The target is an SGNH hydrolase-type esterase domain-containing protein from Mytilus, possibly just one domain of it.

Target sequence: MPLNTLILGHSICHRLHNYLKAGHDHRHHLDFNLVKTSNVEWHGVGGRTIHKMMKFDLGIVKLIKPDCVVLLAGGNDVVEDTSVEEVAYKMISFCSILTNTYGVRRVVICAIMPRFPRDNFRLMKDSVRDREYKNMYFEKAQKINNIIKTEVEKSSKFIFWDHNKRFSFDTTHKNSCKDKFNSDGVHLNTKGQYHLYKSVRGAVIYACKEIKSENGN

Starting minibinder sequence: MRRDDDDDDDDEEEDEVILEFLEEALKNYKSSKKMTLEELLQYISRTVKAGVARNPNFKKKLAKRLEKLKKKSKNSSFFSFILFFVLALI

This is the structural model for those sequences.
């Protein structure tokens, strides 16, 4: 009766999973309090790129046989010598493997998260290198998200999920999400984990409603 | 594996993984009934766009695999159509 949902991704997924397991906030649950709607399984591994997920994580997908996959990934693919086109189309190609080979009925592709300059360096040269990387990352990730958003509009099985703007790339005072991130500028603090929990829960609800509205299963 | 020093061997390994999944989808397309023709062609197009962005030879590699599948298959007209579709992609 309930569907099966897999939350799949890199360190953002892994750390959210650990945050929920730790039980720091009784309002936040590993199963999102959705037990009649969907079972929720987790598979997050730090450092995962799309290629590594393709190589190492599809066995878990085969085992779980999820109806819905929520992807929290892509940020580790954003590097200097990899084009925005490669990352965007590789993400969507990976999603096609999930639906075409593994029978996943909906894939929620979460927008790649912004990253911010780290603020606790021992050496000035490392601070400069970090800012250069984060500037490149900020530009490329936005372009990648735009390509994915446009491309998935062409598919009934893929959902682009912008976290309801909770993790916007807009740096204006009103809209900035910088205060949701740790000092490393990559991983979420407690405020960020709260917002990510609510966002992912909303994504699961949305995708499961779409699945249930189909005739036949 | 992270892409760090831009090694051609890394591109070759990634290409082969991607091509194996695409080949499996093509072999099983008619029997599995998991996707429409439109969905299959979108998958091919997106995969080729990603592959060519990383490796200019990706399209040639895919064409070689399609030629082998065509020769082995009772459904050679399907693989001929797919081959023409791939060759028309930019």
């Amino acid at each position: 009766m309930p569907l099966n949902t897999l939350i799949l991704g890199h360190s953002i997924c892994h750390r959210l999973h650990n945050y929920l397991k730790a039980g720091h906030d009784h309002r936040h649950h590993l199963d999102f309090n959705l037990v009649k709607t969907s079972n929720v399984e987790w598979h997050g591994v730090g450092g995962r790129t799309i290629h590594k997920m393709m190589k190492f994580d599809l066995g878990i997908v085969k085992l779980i046989k999820p109806d819905c996959v929520v992807l929290l990934a892509g940020g580790n693919d954003v590097v200097e010598d990899t084009s925005v086109e490669e990352v965007a189309y590789k993400m969507i190609s990976f999603c096609s493997i999930l639906t075409n080979t593994y029978g996943v009925r909906r894939v929620v592709i979460c927008a790649i998260m912004p990253r911010f300059p780290r603020d606790n360096f021992r050496l000035m040269k490392d601070s400069v290198r970090d800012r250069e990387y984060k500037n490149m990352y900020f530009e490329k990730a936005q372009k990648i998200n735009n390509i994915i958003k446009t491309e998935v509009e062409k598919s009934s099985k893929f959902i682009f999920w912008d976290h309801n703007k909770r993790f916007s790339f807009d740096t204006t005072h009103k809209n900035s999400c910088k205060d949701k991130f740790n000092s490393d500028g990559v991983h979420l603090n407690t405020k960020g984990q709260y917002h990510l929990y609510k966002s992912v829960r909303g994504a699961v609800i949305y995708a499961c409603k779409e699945i249930k509205s189909e005739n036949g299963n | 594996m992270r892409r760090d020093d831009d090694d051609d061997d890394d591109d070759e390994e990634e290409d082969e993984v991607i091509l194996e999944f695409l080949e499996e989808a093509l072999k099983n397309y008619k029997s599995s009934k998991k996707m429409t023709l439109e969905e299959l062609l979108q998958y091919i197009s997106r995969t080729v766009k990603a592959g060519v962005a990383r490796n200019p030879n990706f399209k040639k590699k895919l064409a070689k695999r399609l030629e082998k599948l065509k020769k082995k298959s009772k459904n050679s007209s399907f693989f001929s159509f797919i081959l023409f579709f791939v060759l028309a992609l930019i």

Every structure here, and every gain, loss or tie, is computed rather than measured.

We begin with E39N+Y43F+R46K, under which binding is predicted to be strongly disfavoured. All three replacements sit in the binder's second helix. E39 forms a salt bridge with the target's K157, Y43 rests against its S96 and I97, and R46 lies along its Y89 and I92 while pairing with E151. Asparagine drops a charge, and lysine offers fewer hydrogen bonds than arginine. Either could matter, but the variant cannot be placed reliably, so its new contacts are unknown.

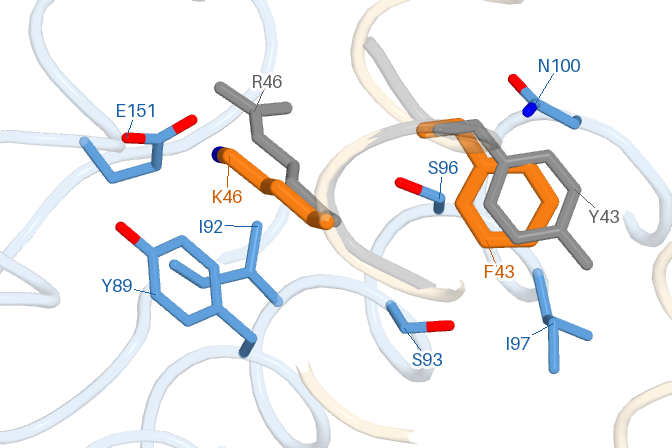
R46K and Y43F overlaid on the earlier pose near the target's Y89, I97 and E151, with old side chains gray, new ones orange and target residues blue. In every panel, a dashed line is a polar contact in that particular model; the discussion ignores those that don't recur across predictions.

Were the binder to take on K34N+R46K, the predicted result would be a large loss of binding. Its loop residue K34 normally hydrogen-bonds to the target's T101 and K157, and the variant has no dependable pose. R46K recurs, hinting that positive charge alone is insufficient there, though K34N could also be responsible.

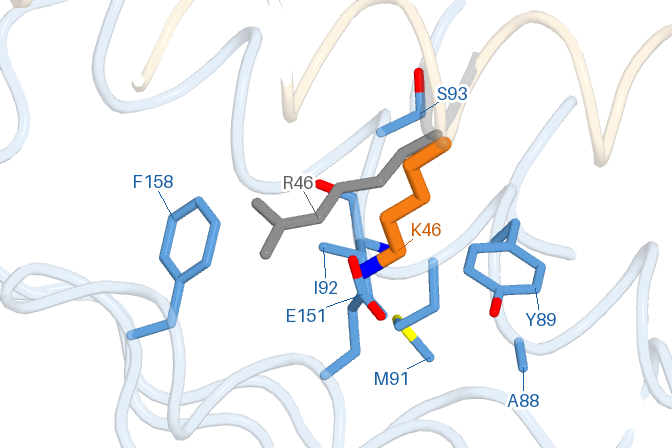
R46K overlaid on the earlier pose, beside the target's Y89, I92 and E151.

With E14Y+A50V in place, the binder is predicted to fall far short of the best design so far, still the starting one. E14, in the first helix, touches the target's H51 and pairs with its K90, while A50, in the second, nestles against Y89 and K90. The new arrangement is uncertain, but tyrosine cannot keep the salt bridge, and branched valine may crowd a space suited to alanine.

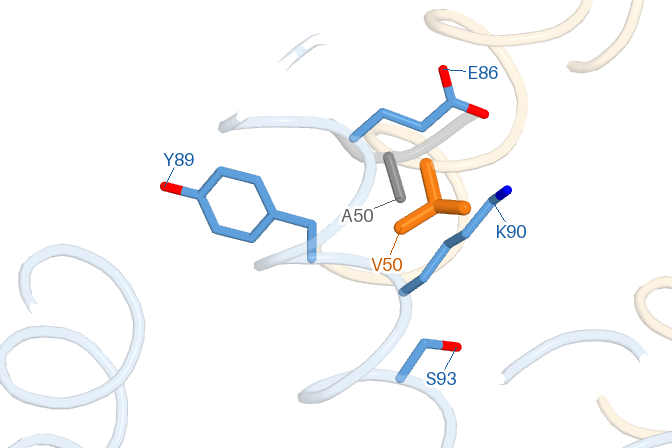
A50V beside the target's Y89 and K90.

The thing to know about R3S+K34N+E39Y is that it greatly weakens the modelled interaction. The binder's R3 has no lasting target contact, whereas its K34 and E39 both reach the target's K157. No trustworthy pose emerges, but losing the acid opposite that lysine is one plausible cause.

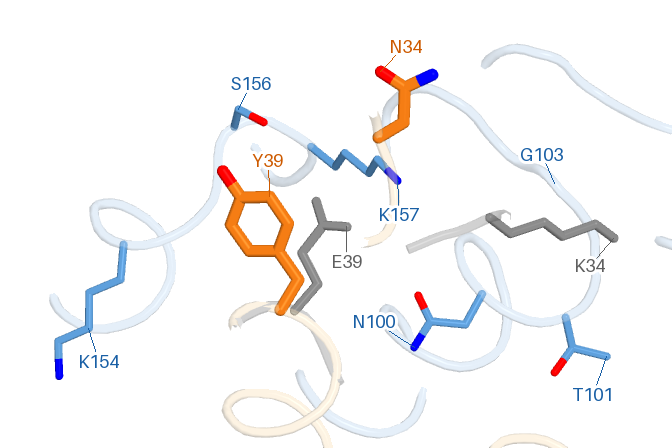
K34N and E39Y overlaid on the earlier pose, near the target's T101 and K157.

Predicted binding after E24Y+Y43L+T47S deteriorates sharply. In the binder, E24 has no regular partner, Y43 covers the target's S96 and I97, and T47 hydrogen-bonds to its S93. Serine keeps the hydroxyl but loses a methyl, and leucine gives up the ring. Without a credible pose, we cannot tell which change matters.

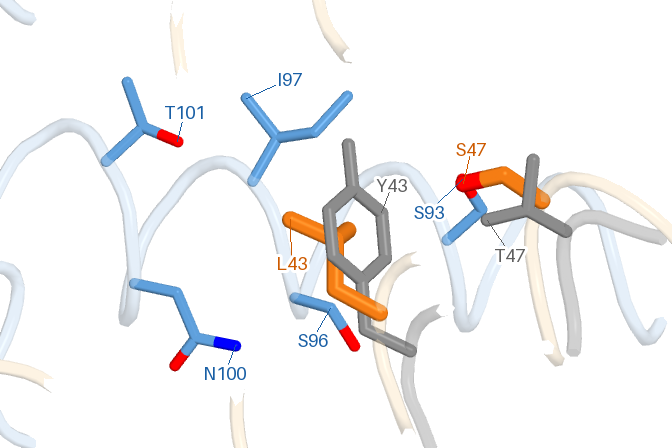
Y43L and T47S beside the target's S93, S96 and I97.

Under E12L+F21L, the modelled interaction is plainly disfavoured. The binder's position 12 stays clear of the target either way. Leucine at 21, in the first helix, meets the same greasy patch as phenylalanine, the target's M54, L58 and I97. However, the binder's I18 loses touch with M54, suggesting a looser fit.

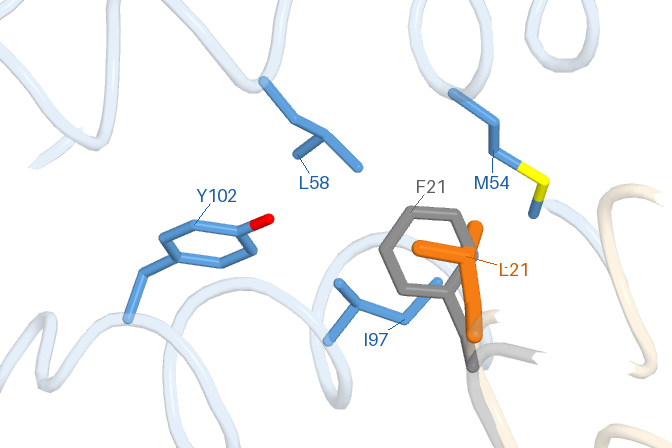
F21L beside the target's M54, L58 and I97.

Were the binder to adopt E13D+E39W, we would expect a large loss of binding. Its E13 hydrogen-bonds to the target's H51 and forms a salt bridge with K55. Aspartate may be too short for that, and tryptophan at 39 cannot pair its charge with the target's K157, having none. The variant's placement is too uncertain to check either idea.

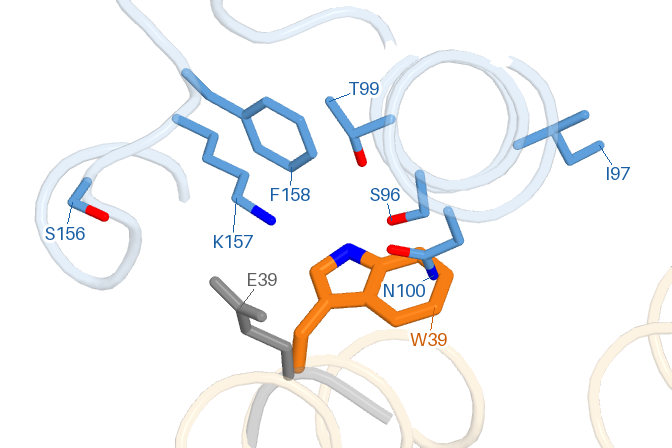
E39W overlaid on the earlier pose, near the target's N100 and K157.

With F21H+R46Q+K49E, the binder is computed to badly underperform the best design so far, and its pose shifts. Histidine at 21 finds hydrogen bonds to the target's M54 backbone, T101 and Y102. But Q46 and E49 hold nothing consistently, where their predecessors both lay against the target's Y89 and R46 paired with E151. The binder's E13 also loses its bond to H51. The new polar contacts apparently cannot make up the difference.

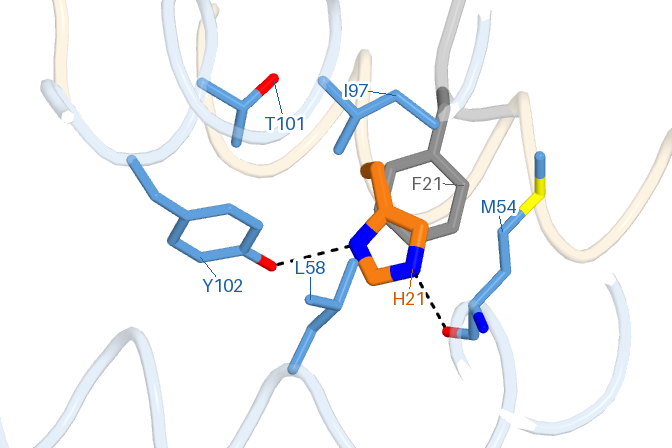
F21H among the target's M54, L58, T101 and Y102.

Next comes D6G+F21L+R54A, which greatly weakens the predicted interaction and leaves the pose unresolved. The binder's D6 has no stable target contact, though glycine could loosen its helix. Alongside the smaller side chain at 21, alanine at 54 removes the second helix's salt bridge to the target's E86, which may be costly.

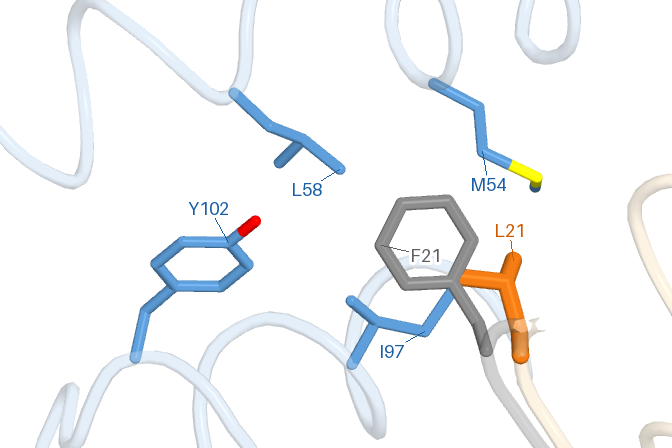
F21L overlaid on the earlier pose, near the target's M54, L58 and I97.

After R2E+E14Q, computed binding falls steeply, with no convincing placement. The binder's R2 has no persistent partner on the target. Glutamine at 14 keeps roughly the shape of glutamate and avoids repelling the target's E86, but forfeits the salt bridge to K90. That attraction may be the more valuable, although the charge reversal at 2 clouds the inference.

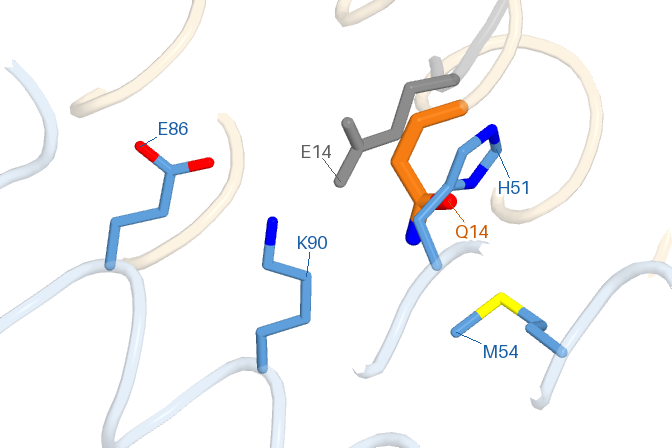
E14Q near the target's H51, E86 and K90.

Under F21L+A53L, predicted binding is essentially unaffected. The binder's L21 keeps the target's M54, L58 and I97. In the second helix, A53 touches only the target's E86, while the longer leucine also reaches E85, and the binder's A50 gains contact with E86. The extra contact brings no clear benefit, and the starting design stays.

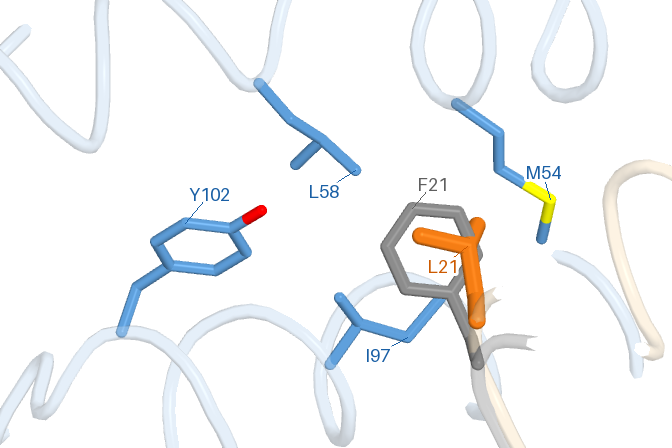
F21L against the target's M54, L58 and I97.

Were the binder to take on E12L+M35F+Y43Q, the result would be an improvement in predicted binding. Position 12 remains out of contact, and phenylalanine in the loop rests on the target's N100, as methionine does. Glutamine at 43 gives up the target's I97, keeps S96 and adds a hydrogen bond to N100, a natural amide partner. The binder's E39 gains a backbone hydrogen bond with N100 and its E24 meets T101, while its K34 loses both hydrogen bonds and V17 leaves M54. A better fit around N100 may explain the gain, though no replacement is isolated. All three carry forward as the best design so far.

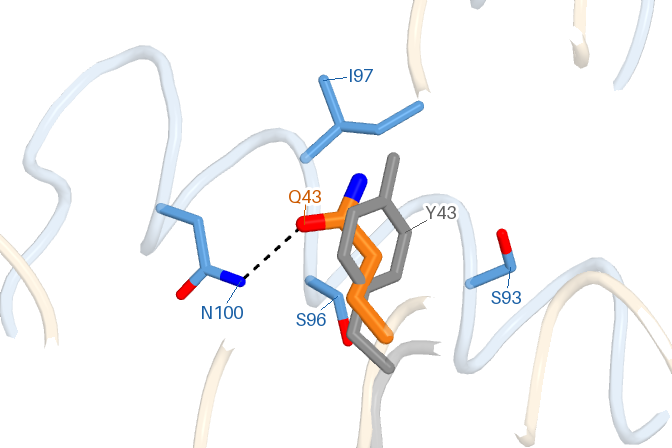
Y43Q beside the target's S96, I97 and N100.

With A25S+L40Y added, the binder is predicted to do far worse than this new best design. Its A25 and L40, one in each helix, only graze the target's T101 and N100 respectively. Such slight contacts do not explain the drop, and the new pose is unreliable, though tyrosine might disturb the binder's own packing.

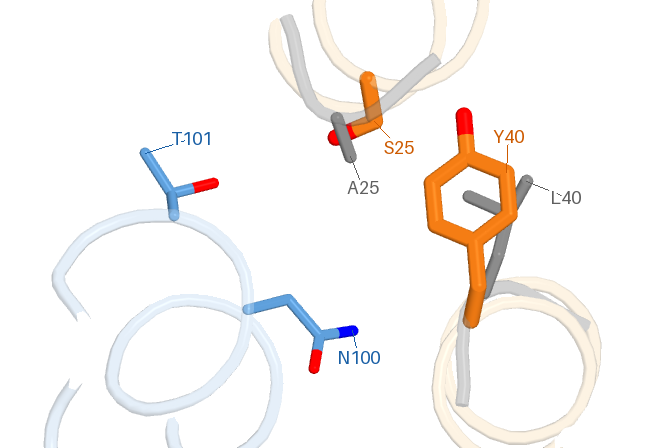
A25S and L40Y overlaid on the earlier pose, near the target's N100 and T101.

Now F21L+A53L returns on the updated background, and it strengthens the predicted interaction. As before, L21 keeps its hydrophobic partners, L53 extends to the target's E85, and A50 picks up E86. The binder's V17 also regains the target's M54. Its R46 trades contacts with S93 and S96 for a hydrogen bond to the E151 backbone, and its Q42 loses one to the target's K154. The pair's value evidently depends on its surroundings, and both replacements join the best design so far.

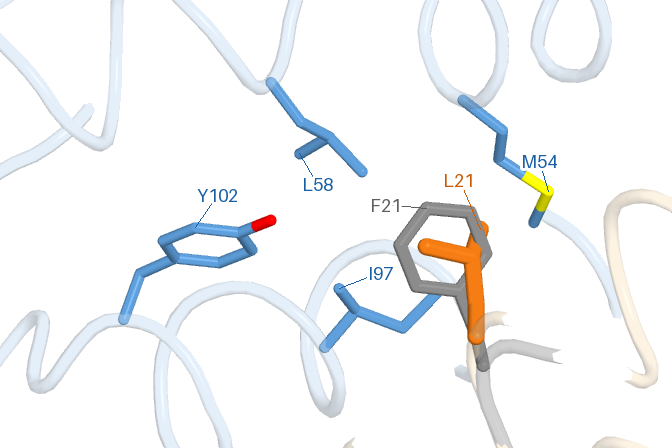
F21L with the target's M54, L58, I97 and Y102.

Modelled binding after A25T+N28K remains comparable. Both first-helix positions only brush the target's T101 beforehand. Now threonine hydrogen-bonds to it and lysine leans against it, but the binder's R46 loses its bond to the target's E151 backbone. These effects may cancel, and the pair is not kept.

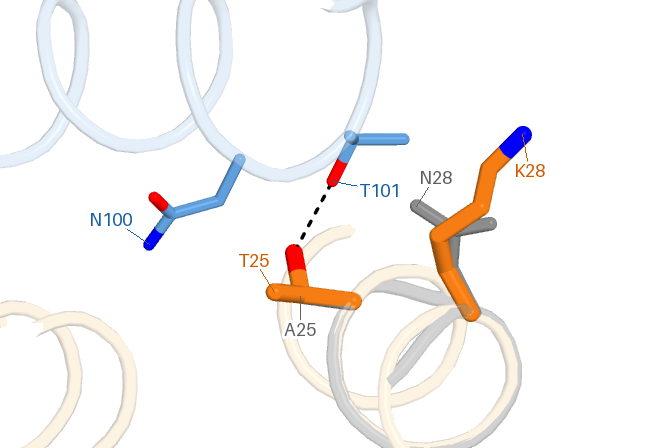
N28K and A25T beside the target's N100 and T101.

The best design overall carries E12L+F21L+M35F+Y43Q+A53L, with a confidently modelled interface and better predicted binding than the start.

Final sequence: MRRDDDDDDDDLEEDEVILELLEEALKNYKSSKKFTLEELLQQISRTVKAGVLRNPNFKKKLAKRLEKLKKKSKNSSFFSFILFFVLALI

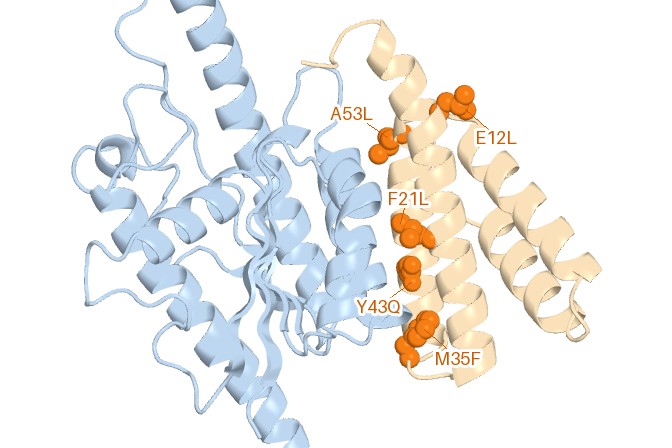
The final complex, with the target pale blue, the binder pale orange and side chains that differ from the start as orange spheres.

So what does this target want? The predictions favour hydrophobic side chains at binder positions 17, 18 and 21, covering the target's M54, L58 and I97. Around the target's N100, they favour phenylalanine at 35 together with glutamine at 43, and in that setting leucines at 21 and 53 help as a pair.

They also favour keeping the binder's charged residues: E13, E14 and E39 opposite the target's K55, K90 and K157, and R46 and R54 opposite its E151 and E86. The binder's T47 supplies a hydroxyl to the target's S93, while K49 and the small A50 sit against Y89. Avoid shortening or neutralising those charged side chains, or adding bulk at 40 or 50, bearing in mind that every such warning comes from combined replacements. Extra hydrogen bonds near the target's T101 bring no predicted gain in the combinations tried.